Mutating a minibinder against a bacterial HAMP domain-containing protein

The target, a bacterial HAMP domain-containing protein or one domain of it: GGQARVEGVAGTWKDLTDNVNSMASGLTAQVRDIAKVATAVANGDLGQKITVDVRGEILELKNTINKMVDNLNTFSGEVT

The starting binder, 69 residues long: NKEIERLKRKIVKVVKKIERLLDRLEAAPDDPRRQLPLMELIRSAIRELIKVIKELNAVIPRAMRRRHR

Modelled complex:
Amino acid sequence: GGQARVEGVAGTWKDLTDNVNSMASGLTAQVRDIAKVATAVANGDLGQKITVDVRGEILELKNTINKMVDNLNTFSGEVT
Amino acid sequence: NKEIERLKRKIVKVVKKIERLLDRLEAAPDDPRRQLPLMELIRSAIRELIKVIKELNAVIPRAMRRRHR
Repeated sequence: GGQARVEGVAGTWKDLTDNVNSMASGLTAQVRDIAKVATAVANGDLGQKITVDVRGEILELKNTINKMVDNLNTFSGEVT
Repeated sequence: NKEIERLKRKIVKVVKKIERLLDRLEAAPDDPRRQLPLMELIRSAIRELIKVIKELNAVIPRAMRRRHR
């Protein structure tokens, strides 16, 4: 049940829903790419870097992970 | 080094948490009331991941100085 107004509230709700879906899709794509690199690092594959163009908190995560990869590569090469 | 390995395992756990939340978001109905809370949980888990990775980035230089231990 329920009734829908095609114009007005229904249009505004659709606009909100579309915007949230777009944000959700973008967040998912960016974070999955970053998660692949993090998983590779955990599995000992230190040859990968995150190259996707990201902003805000995701950019901080990208830079932090890339620094971790560099650090682990250096540490791994120095462990006897 | 045990500290480094412990932190790497924690990173994997937080990443798995993020991946499960992403799976939930992808499966969620196209409804902001369902999607927005999941997106906030993902952002919180990302902040947790950043914190753990920063801890590892601080530990690695100390471990390198102490590897002649």

The site is a largely helical surface where the target's hydrophobic V20, L27, V31, L61, M68, L72 and F75 lie among its charged R32, E57, E60 and E78. The binder covers it with two helices, the second making most of the contacts. All structures and outcomes here are computed predictions, untested by experiment. Each mutant is made from, and compared with, the best binder so far, called the incumbent.

1. Q: In predicted binding, is A63P an improvement or a regression over the starting design?
A: Neither; it performs on par. In helix 2, A63 only grazes target F75, whereas proline rests on target T74. The binder's M64 loses both residues while its P61 picks up F75, so the changes may offset each other.

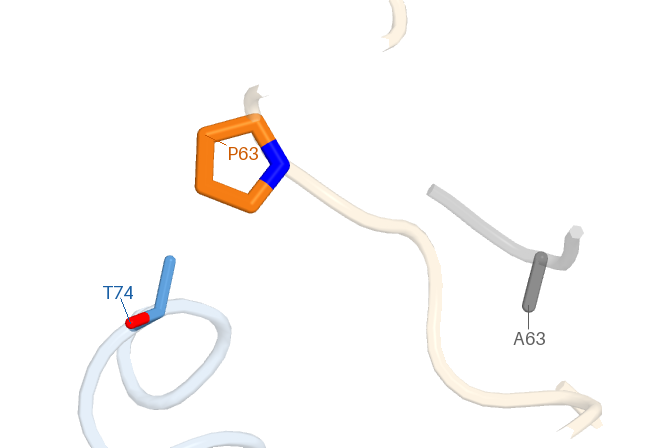
A63P beside target T74, with the old binder overlaid on the new pose, the old side chain gray, the new one orange and target residues blue. Dashes in these pictures mark polar contacts in a single prediction; the text goes by what most predictions agree on, which may be fewer bonds.

2. Q: Gain, loss or no change in modelled binding from D30E?
A: No change. The loop aspartate brushes target T17 and N21. The longer glutamate settles against N21, to no evident benefit.

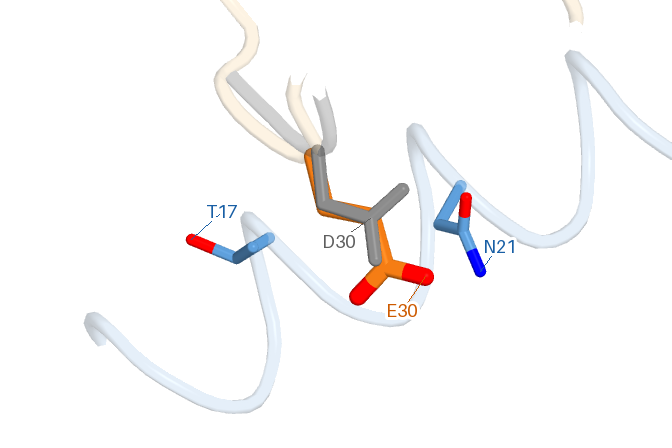
D30E with target T17 and N21.

3. Q: True or false: with L56R, the binder is no longer expected to bind as well as the incumbent.
A: True, and by a wide margin. L56 in helix 2 lies against target M68. Arginine reaches target L72 too, but probably pays for bringing a charge into this hydrophobic patch. The binder's I4 also leaves target F75, and its N57 loses contacts with target K67 and the M68 backbone.

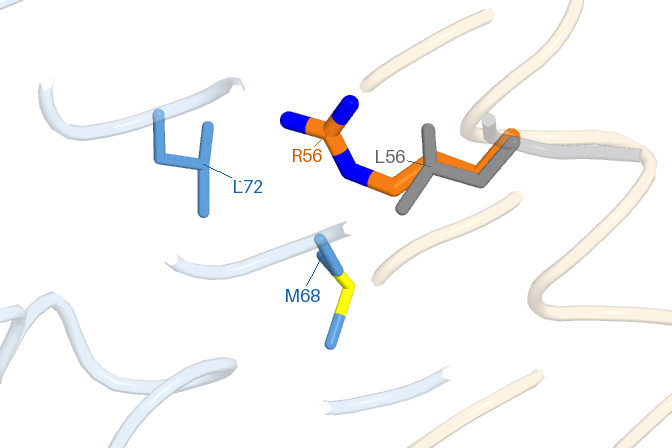
L56R with target M68 and L72.

4. Q: Which way does predicted affinity move with Q35Y and R67M?
A: Downward. Early in helix 2, tyrosine gives up glutamine's contact with target V20 and hydrogen bond to target N21. At the far end, methionine trades a salt bridge with target E78 for packing against target F75 and V79. Either polar loss could matter.

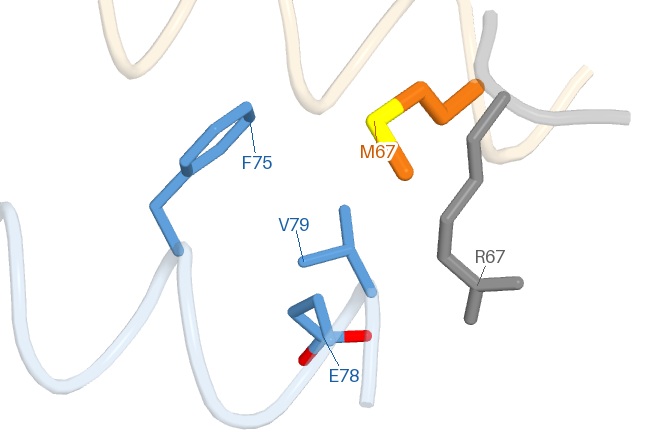
R67M with target F75, E78 and V79.

5. Q: Is the mutant with L22Y and R47V a predicted improvement or a regression?
A: A regression. In helix 1, L22 fits against target T28, V31 and R32. Tyrosine keeps the last two, reaches target L27 and hydrogen-bonds to the T28 backbone, but the binder's nearby L25 and E26 lose packing. In helix 2, valine forfeits the salt bridge with target E57. Crowding, the lost charge or both may be responsible.

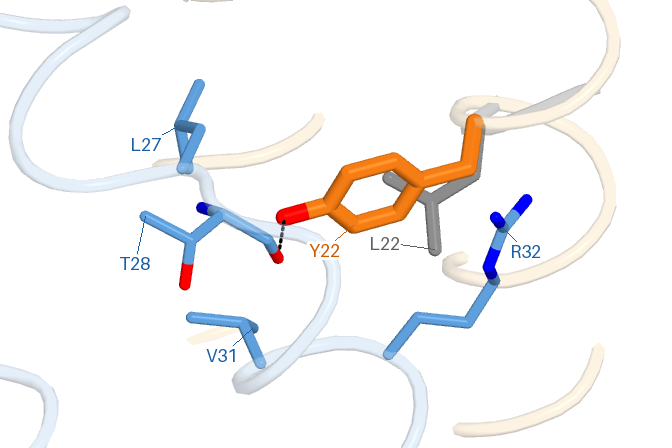
L22Y with target L27, T28, V31 and R32, the old binder overlaid on the new pose.

6. Q: Gain, loss or no change in computed binding from I46H with I50L?
A: A large loss. Midway along helix 2, I46 sits among target V31, I58 and L61. Histidine leaves the first two and hydrogen-bonds to the backbone of target E57. Leucine at 50 retains target E60 and L61 and adds T64. A polar ring in a hydrophobic pocket is a plausible cause, though neither mutation is tested alone.

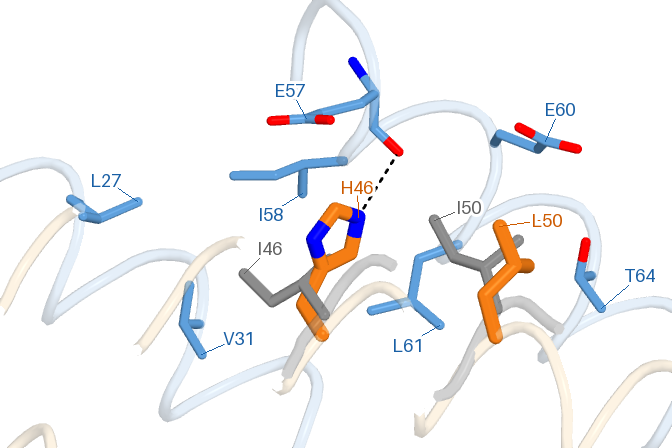
I46H and I50L with target V31, E57, I58, E60, L61 and T64.

7. Q: True or false: E19Q weakens predicted binding.
A: False; it is expected to bind just as well. E19 in helix 1 skims target R32 and A35. Glutamine forms a hydrogen bond with R32, perhaps only making up for the charge attraction it removes.

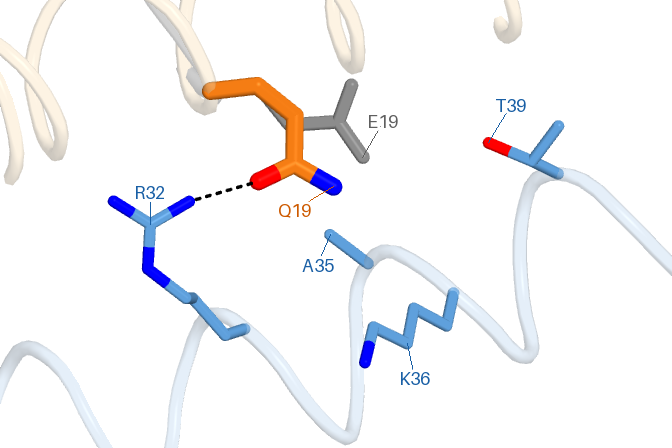
E19Q with target R32, A35, K36 and T39.

8. Q: Which direction does modelled affinity take with E26P and R69W?
A: Downward. E26, late in helix 1, leans on target T28 and forms a salt bridge with target R32. Proline does neither and may distort the helix; the binder's M39 and I42 also come off target L27. Terminal position 69 makes no lasting contact before or after.

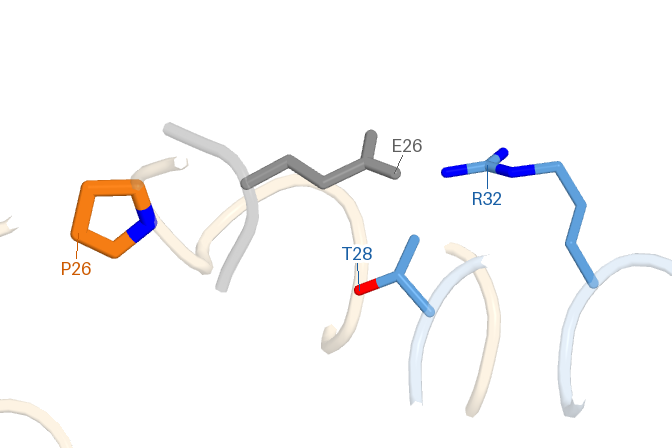
E26P with target T28 and R32.

9. Q: In predicted binding, is P29E with P61E an improvement or a regression?
A: An improvement, and this mutant becomes the incumbent. Neither proline holds the target steadily. In helix 2, E61 now forms a salt bridge with target K67 and a hydrogen bond with target N71. In the loop, E29 only brushes target N21, but its neighbour D30 gains a backbone hydrogen bond to it. These bonds, and perhaps removing a proline from a helix, could explain the gain, though neither mutation can be credited alone.

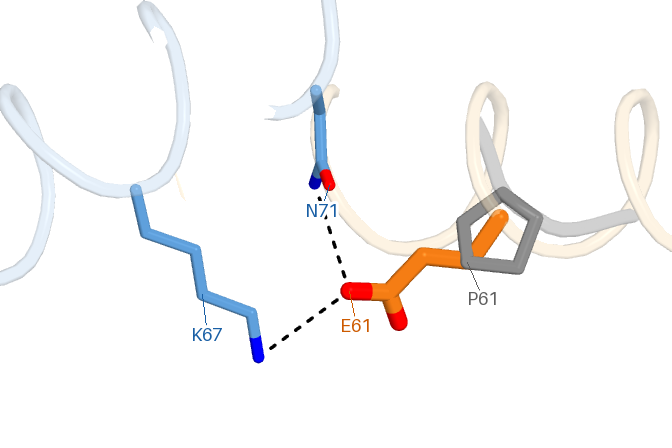
P61E with target K67 and N71.

10. Q: Gain, loss or no change in expected binding from D30G?
A: No change, so D30 stays. Glycine loses the side-chain hydrogen bond to target N21 but preserves the backbone one, suggesting that this loop side chain is dispensable.

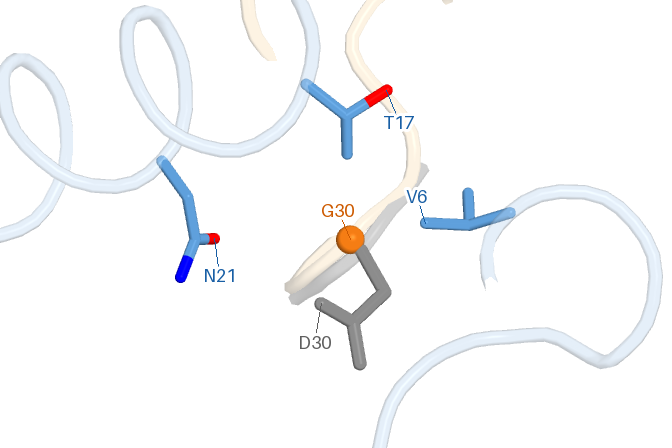
D30G with target V6, T17 and N21.

11. Q: True or false: with V15Y and N57E, predicted binding falls short of the incumbent's.
A: True, far short. Tyrosine in helix 1 meets only target A35, as valine does. In helix 2, glutamate keeps asparagine's contacts with target M68 and N71 but loses target K67 and the hydrogen bond to the target's T64 backbone. Unlike an amide, a carboxylate cannot donate to a backbone carbonyl, which may be part of the cost.

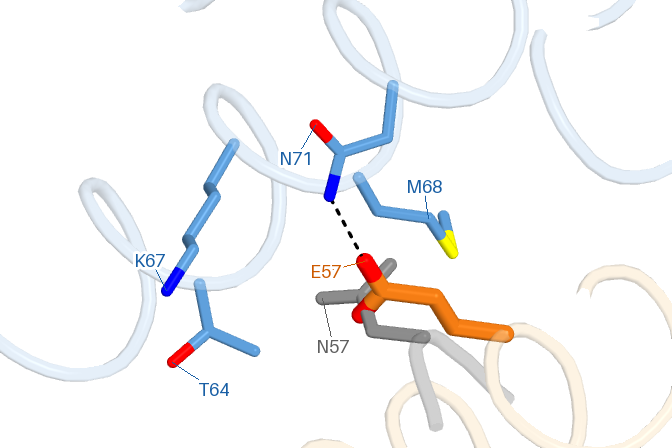
N57E with target T64, K67, M68 and N71.

12. Q: Which way does computed affinity move with L25T and N57H?
A: Downward. Position 25 in helix 1 shifts from target A24 to T28. Histidine at 57 still touches target K67, M68 and N71, but the bond to the target's T64 backbone disappears again, and the binder's I4 and I60 leave target F75. The two mutations' effects cannot be separated.

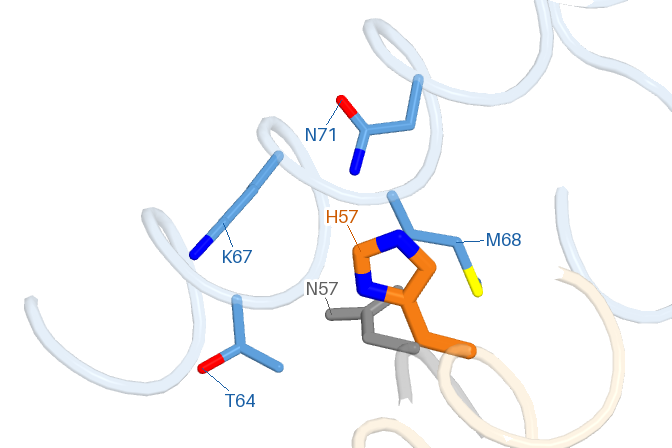
N57H with target T64, K67, M68 and N71.

13. Q: Is N57Y alone a predicted improvement or a regression?
A: A large regression. Tyrosine hydrogen-bonds to target N71 but not to the target's T64 backbone, and the binder's L56 and I60 lose target M68 and N71, respectively. All three replacements keep the N71 bond and lose the T64 one, suggesting that asparagine's compact amide is particularly suited to making both.

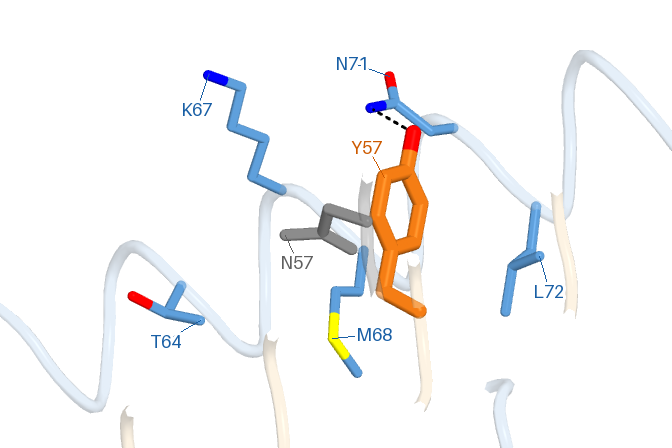
N57Y with target T64, K67, M68, N71 and L72.

14. Q: Gain, loss or no change in modelled binding from L49Y?
A: A large loss. L49 in helix 2 rests on target L61, and tyrosine adds target I65. The contacts do not explain the drop; the ring may be too bulky or its hydroxyl awkwardly buried.

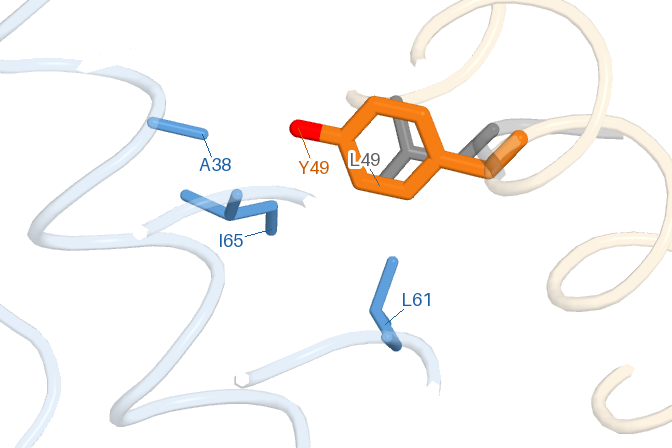
L49Y with target A38, L61 and I65.

15. Q: True or false: K54M is expected to bind less well than the incumbent.
A: False; it comes out about level. Methionine gives up a salt bridge from helix 2 to target E60 and merely grazes target T64. That bridge apparently contributes little, and the incumbent stands.

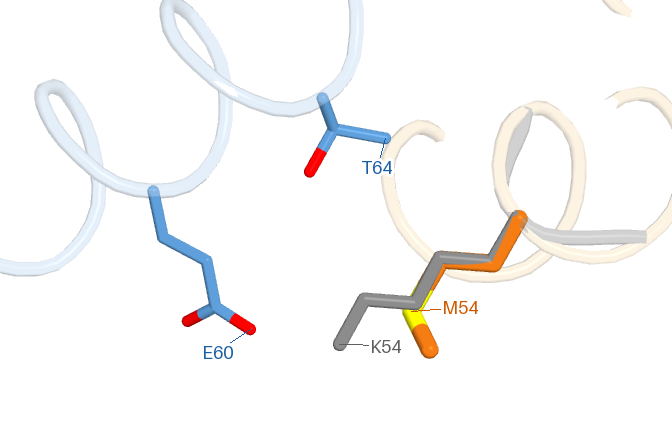
K54M with target E60 and T64.

16. Q: Which direction does predicted affinity take with Q35V and I50L?
A: Downward. Valine keeps target V20 but cannot hydrogen-bond to target N21, which also loses its bond to the binder's D30 backbone. Leucine again adds target T64, while the binder's I46 shifts from target L61 to I58. Either disturbance along helix 2 could account for the decline.

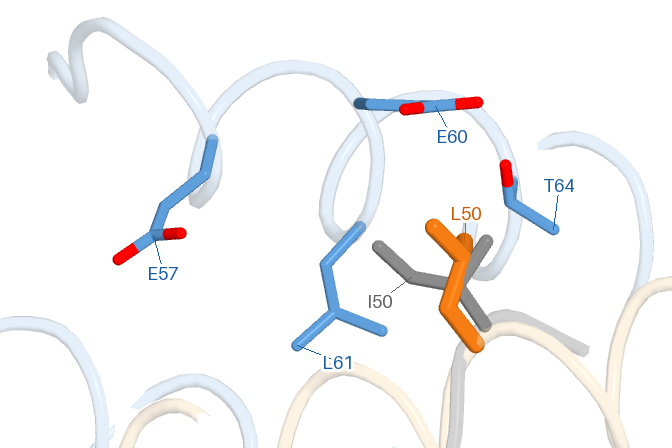
I50L with target E57, E60, L61 and T64.

17. Q: In computed binding, is I53A an improvement or a regression?
A: An improvement, carried forward as the new incumbent. I53 in helix 2 presses against target T64, I65 and M68, which alanine scarcely reaches. Meanwhile I11 in helix 1 gains contact with target M68. The smaller side chain may relieve crowding and let the binder seat more comfortably.

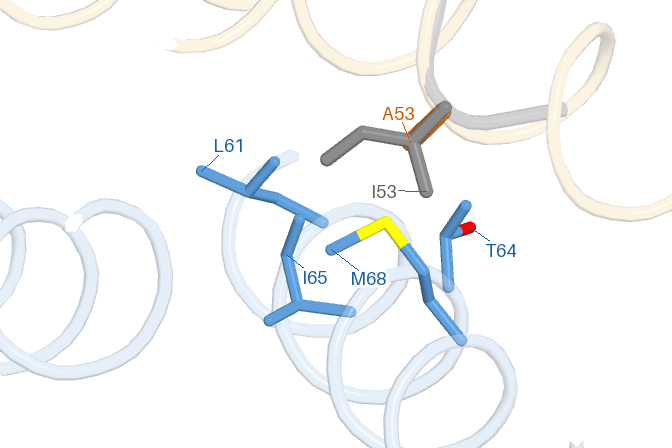
I53A with target L61, T64, I65 and M68.

18. Q: Gain, loss or no change in predicted binding from I60F?
A: Loss. Phenylalanine in helix 2 touches target N71, L72 and F75, just as isoleucine does. The binder's R67 gains a salt bridge with target E78, but its K8 leaves target L72 and its E61 loses the hydrogen bond to target N71. The ring may push these neighbours aside.

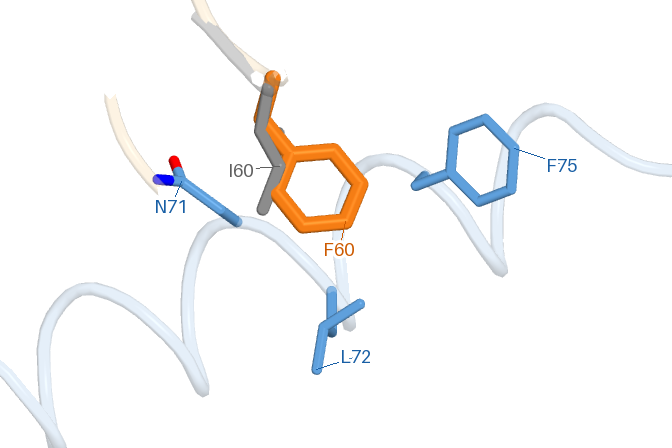
I60F with target N71, L72 and F75.

19. Q: True or false: with V15W, the binder is no longer predicted to match the incumbent.
A: True; it fares far worse. Valine in helix 1 touches only target A35, whereas tryptophan spreads over target V31, I34, A35, A38 and L61. Those added contacts do not account for the decline, though the large ring might wedge the helices apart.

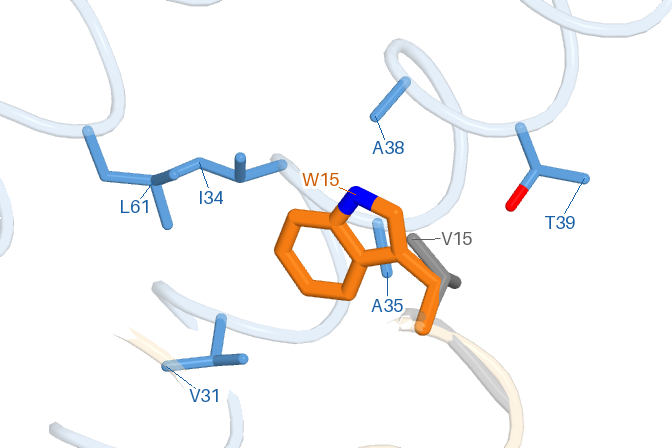
V15W with target V31, I34, A35, A38 and L61.

The best design overall is mutant 17, which carries P29E, I53A and P61E. Its interface is modelled with confidence, and it is predicted to bind far better than the start.

Its sequence: NKEIERLKRKIVKVVKKIERLLDRLEAAEDDPRRQLPLMELIRSAIRELIKVAKELNAVIERAMRRRHR

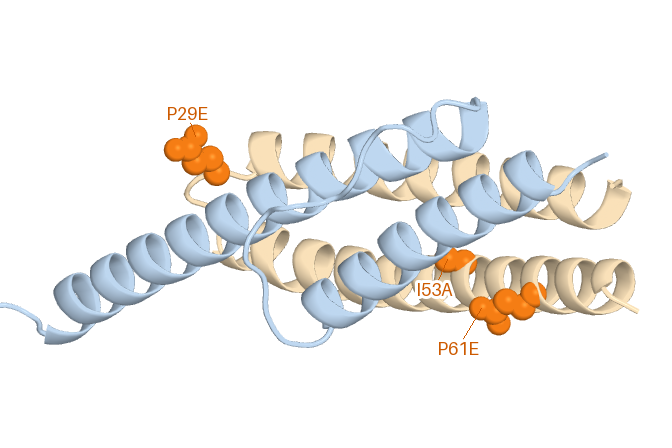
The final complex, with the target pale blue, the binder pale orange and the side chains of P29E, I53A and P61E as orange spheres.

What does this target want from a binder? The predictions favor a central strip of moderately sized hydrophobic side chains: I46, L49 and I50 against target L61, L56 against target M68, and I60 against target L72 and F75. They prefer alanine to isoleucine at binder position 53, and a compact valine at 15, opposite target A35.

Around that strip, they favor well-placed polar groups, most clearly N57, which links the target's T64 backbone and N71. Paired mutations give less direct support to E61 beside target K67 and N71, Q35 and the loop backbone beside target N21, and salt bridges from E26 and R47 to target R32 and E57, respectively. Binder positions 19, 30, 54 and 63 tolerate the substitutions tried.

The predictions argue against aromatic rings at binder positions 15, 49, 57 and 60, arginine at 56 and, less certainly, histidine at 46 or proline at 26. Fit appears to matter more than reach, since several larger side chains touch more of this target yet are predicted to bind it less well.